# Residue replacements in a minibinder against a Toprim domain-containing protein

The target is a Toprim domain-containing protein from Planococcaceae.

Target sequence: MHAVLVVEGKTDARAVRRVVHSNVAILQTYGTMSEYDIEQLLEPYESEPLFTMFDRDRTGDRLRAQCDALFFEAVHLVPPEPNVEVAETPPDVLRLIVAPYYALRKKDWL

Starting binder sequence: SPELQLRRLLEAGISTAEYVRLLEQARDEVEASLRAAEEAGDAGSPSNQHIARVSREVIEQIDEKHQVASERLARLRAAGLPPSQ

The two are predicted to dock like this:
């Protein structure tokens, strides 16, 4: 199973790489991407389980809504309070929020 | 939704019984993190209090998924169908 995890930027991708399985495709948006740009980014992966991890802020809310508008059955992982930025969220916390999702889990997969 | 995620895992070839077992494993791991953070308590670092809070929230999420998958497994068994579904 090859899940897709969408994050906003390079530092976010680096943070999540440490806590998800190596077979997870980590894709980056670039700030304010159009609906078309997001659609093109995700097109090669349309049959794969889709996860997002965007910041807990207004920009992250907009990106999650854009992904939902494209009819993807996305699972949105959000940094738990008091964390706001994915990149600044402690690895132990990131590991915890991915734990319920078999497709993302590192090293404990069968 | 937990139902949608179950459907996608079944499509990927993960049986309901296997998924229930994997959810129980994940729950055990998160419970270990929770116990460790609680044993440190208020005397531990603020990060231990944060980890304990997040661990409890994650356990609730795992239990939601576990309930949906366990209900399906029970229905398969009542219908005499193999657990590989």
């Amino acid at each position: 199973m090859h899940a897709v995890l969408v994050v906003e930027g390079k530092t976010d991708a680096r943070a999540v790489r440490r806590v998800v399985h190596s077979n997870v495709a980590i894709l980056q948006t670039y700030g304010t991407m159009s609906e078309y740009d997001i659609e093109q980014l995700l097109e090669p992966y349309e049959s794969e389980p889709l996860f997002t991890m965007f910041d807990r802020d207004r920009t992250g809310d907009r990106l999650r809504a854009q992904c939902d508008a494209l009819f993807f059955e996305a699972v949105h992982l959000v940094p738990p309070e008091p964390n706001v930025e994915v990149a600044e969220t402690p690895p132990d916390v990131l590991r915890l929020i991915v734990a319920p999702y078999y497709a993302l889990r590192k090293k404990d997969w069968l | 939704s937990p139902e949608l995620q179950l459907r996608r895992l079944l499509e990927a070839g993960i049986s309901t019984a296997e998924y229930v077992r994997l959810l129980e494993q994940a729950r055990d791991e998160v419970e270990a993190s929770l116990r460790a953070a609680e044993e440190a308590g208020d005397a531990g670092s603020p990060s231990n209090q944060h980890i304990a809070r997040v661990s409890r929230e994650v356990i609730e999420q795992i239990d939601e998924k576990h309930q949906v998958a366990s209900e399906r497994l029970a229905r398969l068994r009542a219908a005499g169908l193999p657990p590989s579904q």

All structures and binding changes are a model's predictions for each variant, not measurements.

## 1. K65Q

Binder Lys65, in helix 3, rests against target Pro100 and Tyr101. Predicted affinity increases with glutamine, and this variant becomes the parent. Gln65 leaves Tyr101 but stays against Pro100 and hydrogen-bonds to its backbone. Binder Arg8 and Ile51 also gain contacts with target Pro49 and Asp92, respectively, so the benefit may lie partly in how the whole binder settles.

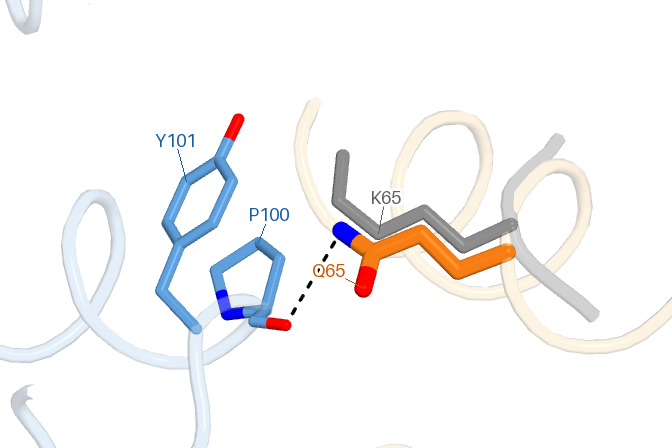
K65Q beside target Pro100 and Tyr101, with the old side chain gray, the new one orange and target residues blue. Dashes in these pictures mark polar contacts in a single prediction; some don't hold up in repeat predictions, and the text doesn't count them.

## 2. A26Q

Binder Ala26, in helix 2, only grazes target Ala99 and Arg105. Glutamine is strongly disfavored by the calculation, and the parent is kept. The model cannot place the variant reliably, possibly because a longer side chain crowds the gap between helix 2 and the target.

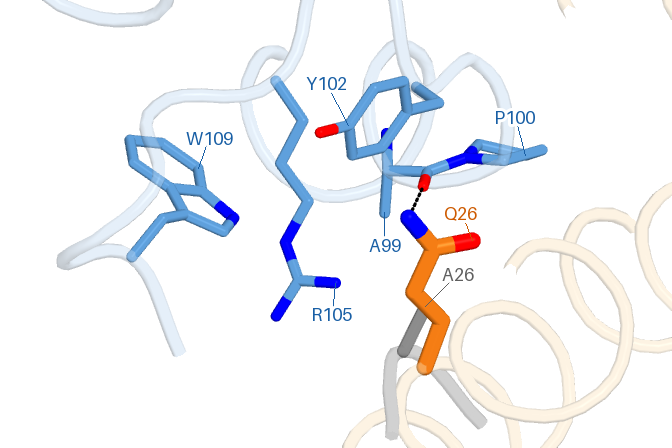
A26Q near target Ala99, Tyr102 and Arg105.

## 3. A26R

The same alanine, lying close to target Ala99 and Arg105, becomes arginine. The modelled interface deteriorates sharply, so Ala26 stays. No dependable binding arrangement emerges. Repulsion from target Arg105 could contribute, but the similar result with neutral glutamine suggests that size is the shared problem.

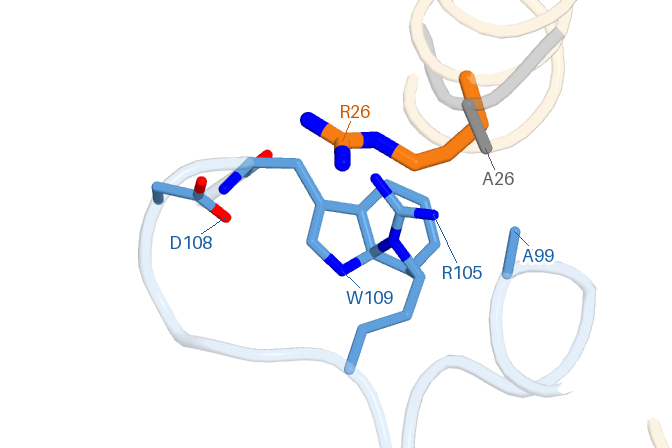
A26R overlaid on the parent's pose, near target Ala99, Arg105 and Asp108.

## 4. I62A

In helix 3, binder Ile62 lies against target Pro100. With alanine, predicted affinity decreases steeply, and the replacement is dropped. The binder's placement becomes uncertain. Shortening this side chain probably removes important nonpolar cover from the proline ring.

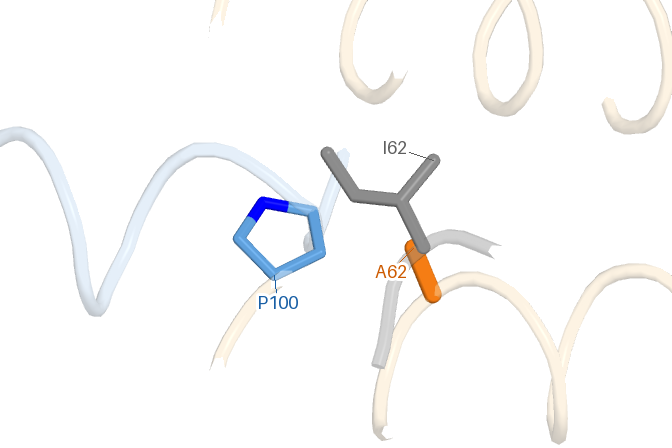
I62A beside target Pro100.

## 5. E29Q

Binder Glu29, in helix 2, forms a salt bridge with target Arg105. The calculation strongly disfavors glutamine, and Glu29 is retained. No reliable complex is predicted. Because glutamine is similar in size and shape, the negative charge is likely what matters.

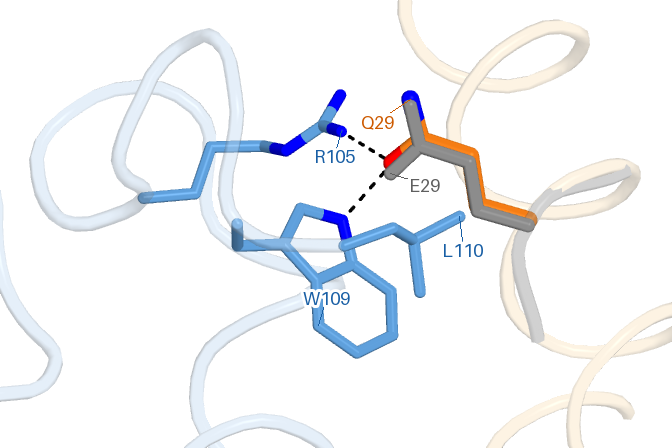
E29Q near target Arg105, Trp109 and Leu110.

## 6. L22I/E29P

Both replacements fall in helix 2, where binder Leu22 touches target Tyr102 and Trp109, and binder Glu29 pairs with target Arg105. Predicted affinity decreases greatly, leaving the parent in place. The variant has no well-defined bound position. Proline removes the charge and may distort the helix, which could explain the result without any effect of Ile22.

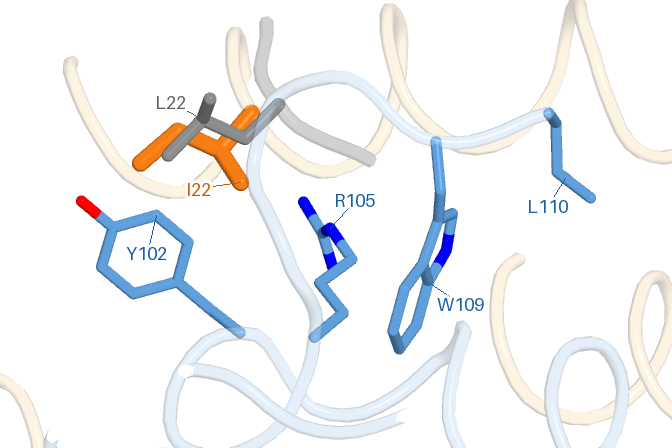
L22I near target Tyr102, Arg105 and Trp109.

## 7. R8H/H50Q

Binder Arg8, in helix 1, touches target Pro49 and forms a salt bridge with target Glu73. Binder His50, in helix 3, meets target Pro80 and Pro82 and hydrogen-bonds to target Asn83. The modelled interface improves, and both replacements pass into the parent. His8 keeps only the Pro49 contact, while Gln50 preserves the Asn83 bond and sits against target Pro82 and Val93. A flexible amide may suit this loop, although neither replacement is tested alone.

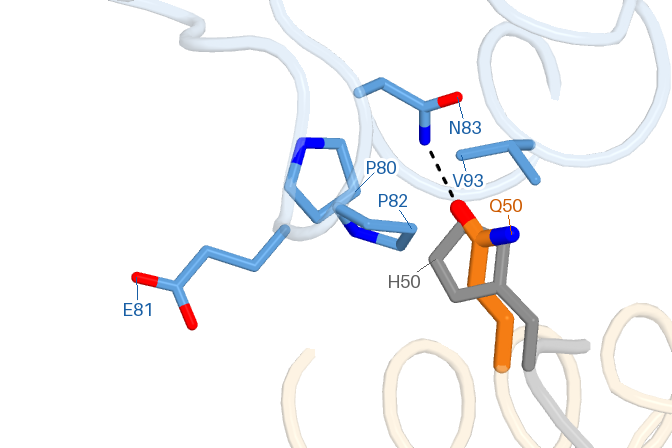
H50Q among target Pro80, Pro82, Asn83 and Val93.

## 8. Q50I/I62W

Binder Gln50 contacts target Pro82, Asn83 and Val93, and binder Ile62 covers target Pro100. This pair of replacements is heavily disfavored by the calculation and is discarded. Ile50, whose side chain cannot hydrogen-bond, retains only Pro82, while Trp62 touches target Ala99 and Pro100. Binder Val30 and Gln65 lose their packing with target Leu96 and Pro100, respectively. The missing polar group, the bulky indole or both may be responsible.

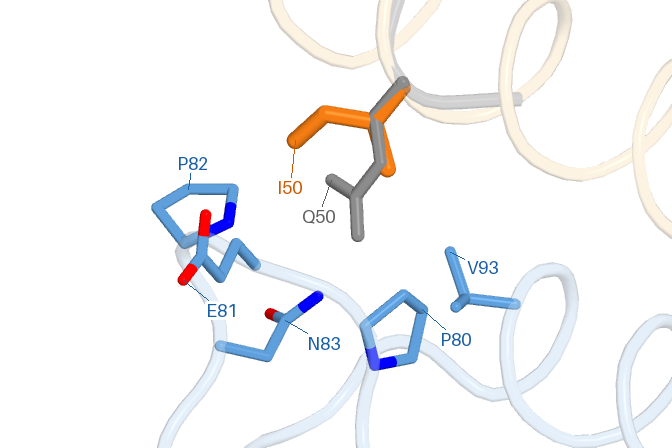
Q50I near target Pro82, Asn83 and Val93.

## 9. Q25H

Binder Gln25, in helix 2, makes no consistent contact with the target. Histidine leaves predicted affinity essentially unchanged and is not adopted. It also finds no lasting partner, which probably explains the tolerance.

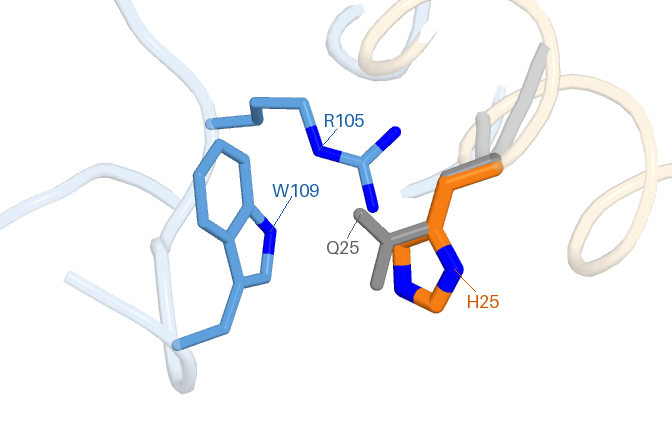
Q25H with target Arg105 and Trp109.

## 10. S55A

Binder Ser55, in helix 3, just brushes target Leu96. The calculation is indifferent to alanine, so the parent stands. Ala55 packs against Leu96, but binder Ile51 loses that contact and binder Gln65 separates from target Pro100. The gain and losses may cancel.

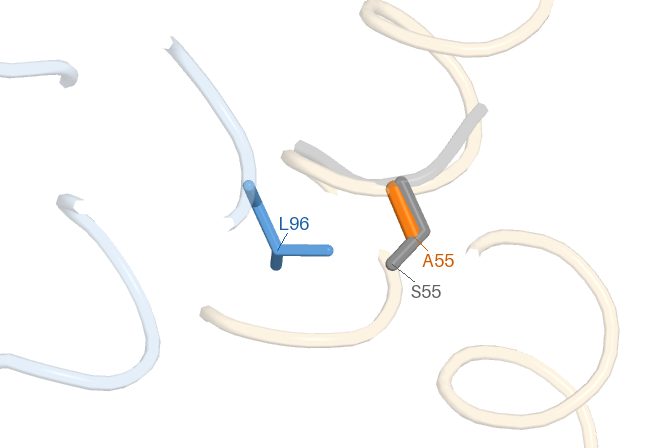
S55A beside target Leu96.

## 11. Q50Y

Tyrosine replaces binder Gln50, which touches target Pro82 and Val93 and hydrogen-bonds to target Asn83. Predicted affinity holds about level, and Gln50 remains. Tyr50 lies along target Pro80 through Asn83 and against Val93, hydrogen-bonding to Asn83 and the Pro80 backbone. The site appears to accept a large ring with a polar tip, but the contacts do not explain why broader coverage brings no gain.

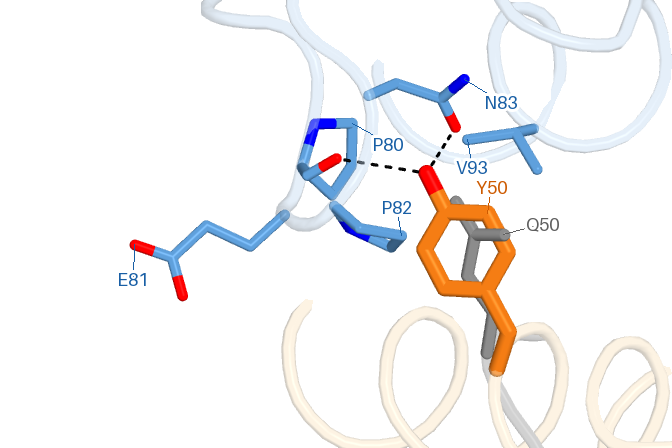
Q50Y alongside target Pro80 through Asn83 and Val93.

## 12. V58I

Binder Val58, in helix 3, contacts target Leu96 and Pro100. With isoleucine the modelled interface fares about the same, and the parent is kept. Ile58 additionally reaches target Ile97, and binder Gln61 gains a hydrogen bond to target Tyr101. Valine may already cover this hydrophobic patch adequately.

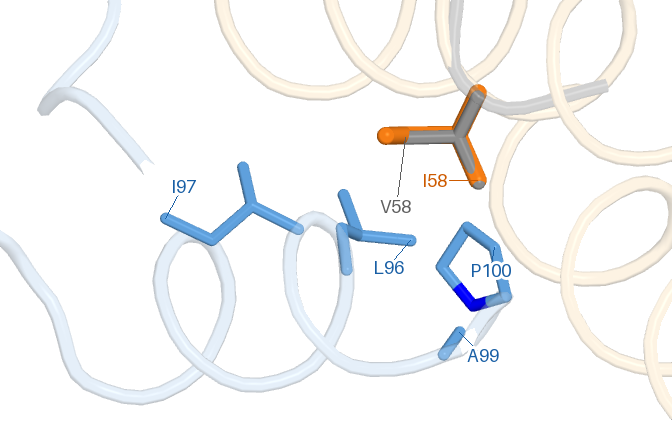
V58I near target Leu96, Ile97 and Pro100.

## 13. I51W/R53S

In helix 3, binder Ile51 touches target Asp92 and Leu96, while binder Arg53 hydrogen-bonds to the backbone of target Glu81. A large decrease in predicted affinity follows, and neither replacement is kept. The model finds no trustworthy placement. Tryptophan may crowd the target helix and serine is probably too short to reach the backbone, but these effects cannot be separated.

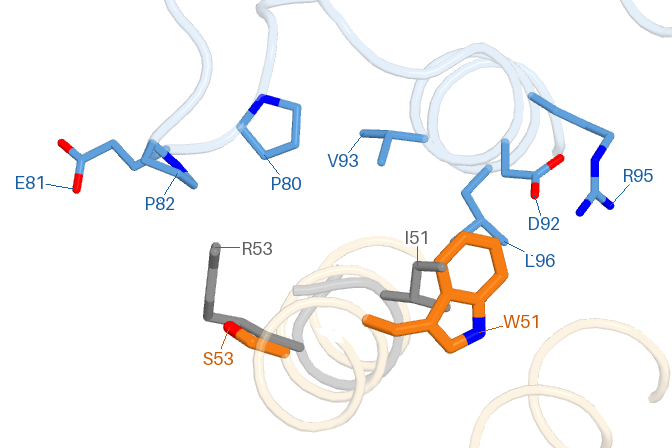
I51W/R53S near target Glu81, Asp92 and Leu96.

## 14. L4R/V54Y

Binder Leu4, in helix 1, lies against target Glu73, and binder Val54, in helix 3, meets target Pro80 and Leu96. The modelled interface deteriorates, so the parent is retained. Arg4 touches Glu73 without forming a salt bridge, and Tyr54 adds target Ile97. Binder Gln5 and Ile51 lose contact with target Tyr101 and Leu96, respectively, and binder Gln50 loses its bond to target Asn83. The larger ring may shift the binder, though Arg4 could also contribute.

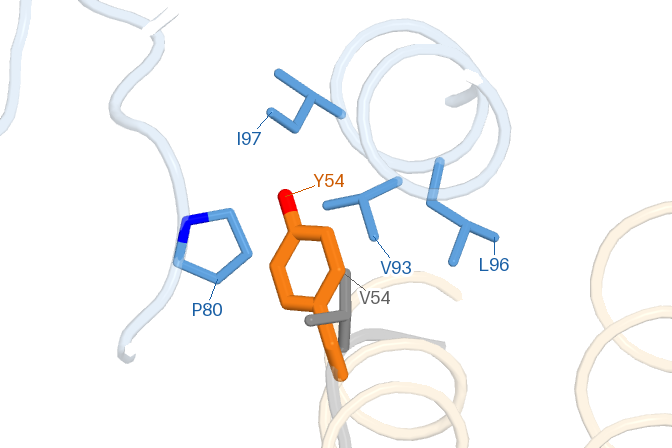
V54Y among target Pro80, Val93, Leu96 and Ile97.

## 15. H8R/S55A

Binder His8, which touches target Pro49, reverts to arginine, while binder Ser55, at the edge of target Leu96, becomes alanine. The calculation shows no clear preference, and the parent stays. Arg8 regains its salt bridge with target Glu73 and Ala55 meets Leu96, but binder Gln50 and Ile51 lose target Pro82 and Leu96, respectively. Since S55A alone is also neutral, the result indirectly suggests that H50Q supplies the gain in variant 7.

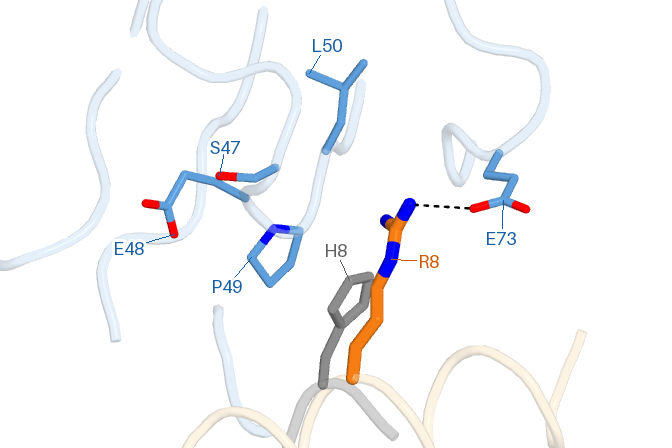
H8R near target Pro49 and Glu73.

## 16. L9A

Binder Leu9, in helix 1, rests on target Tyr102. Alanine is favored by the calculation and is carried forward. Ala9 still touches Tyr102, which gains a hydrogen bond with the backbone of binder His8. Binder Ala26 now packs against target Arg105 and binder Gln61 bonds to target Tyr101, while binder Leu22 and Gln65 lose target Tyr102 and Pro100, respectively. The smaller side chain plausibly lets helix 1 approach the tyrosine more closely.

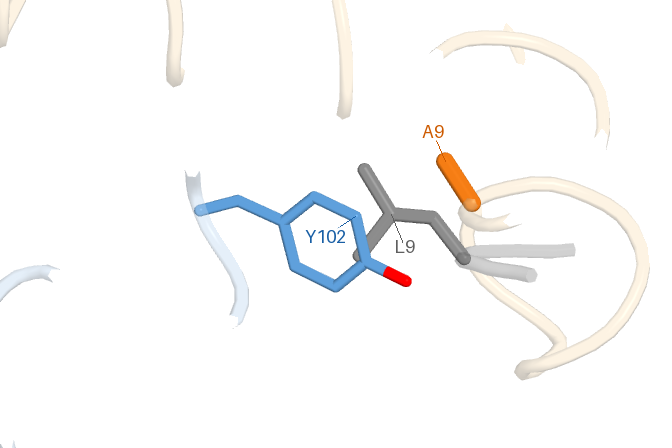
L9A beside target Tyr102.

## Resulting design and target preferences

The best design is R8H/L9A/H50Q/K65Q. Its predicted binding is far better than that of the starting design, and its interface is modelled with confidence.

Final binder sequence: SPELQLRHALEAGISTAEYVRLLEQARDEVEASLRAAEEAGDAGSPSNQQIARVSREVIEQIDEQHQVASERLARLRAAGLPPSQ

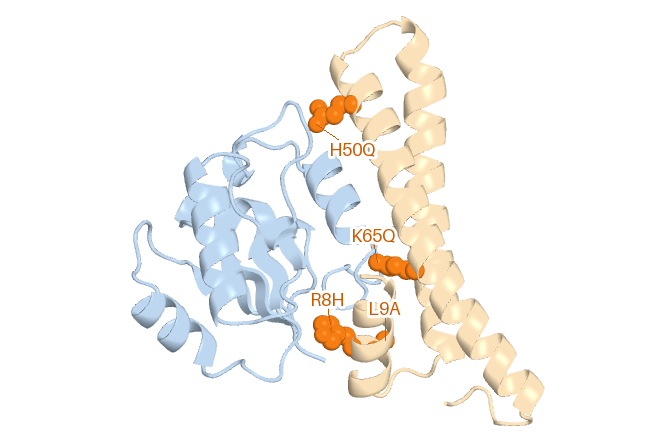
The final complex, with the target pale blue, the binder pale orange and the side chains of R8H/L9A/H50Q/K65Q as orange spheres.

The predictions favor aliphatic side chains at binder positions 30, 51, 54, 58 and 62, covering target Leu96 and Pro100. Position 58 accepts valine or isoleucine, whereas alanine at 62 is strongly disfavored. Variants with large aromatics at 51, 54 or 62 also fare worse, although each carries a second replacement.

Around this patch, the preferred design pairs a negative charge at binder position 29 with target Arg105, and uses binder Arg53 and Gln61 to hydrogen-bond to the target's Glu81 backbone and Tyr101. Glutamine or tyrosine at binder position 50 maintains the bond to target Asn83. Glutamine is favored over lysine at 65, though its direct contacts do not persist. In helix 1, binder Arg7 forms a salt bridge with target Glu73, and position 8 appears to accept histidine or arginine.

The predictions also favor small side chains in two places: alanine over leucine at binder position 9, facing target Tyr102, and alanine at 26, facing target Arg105. The clearest changes they argue against are enlarging Ala26, neutralizing Glu29 and shortening Ile62.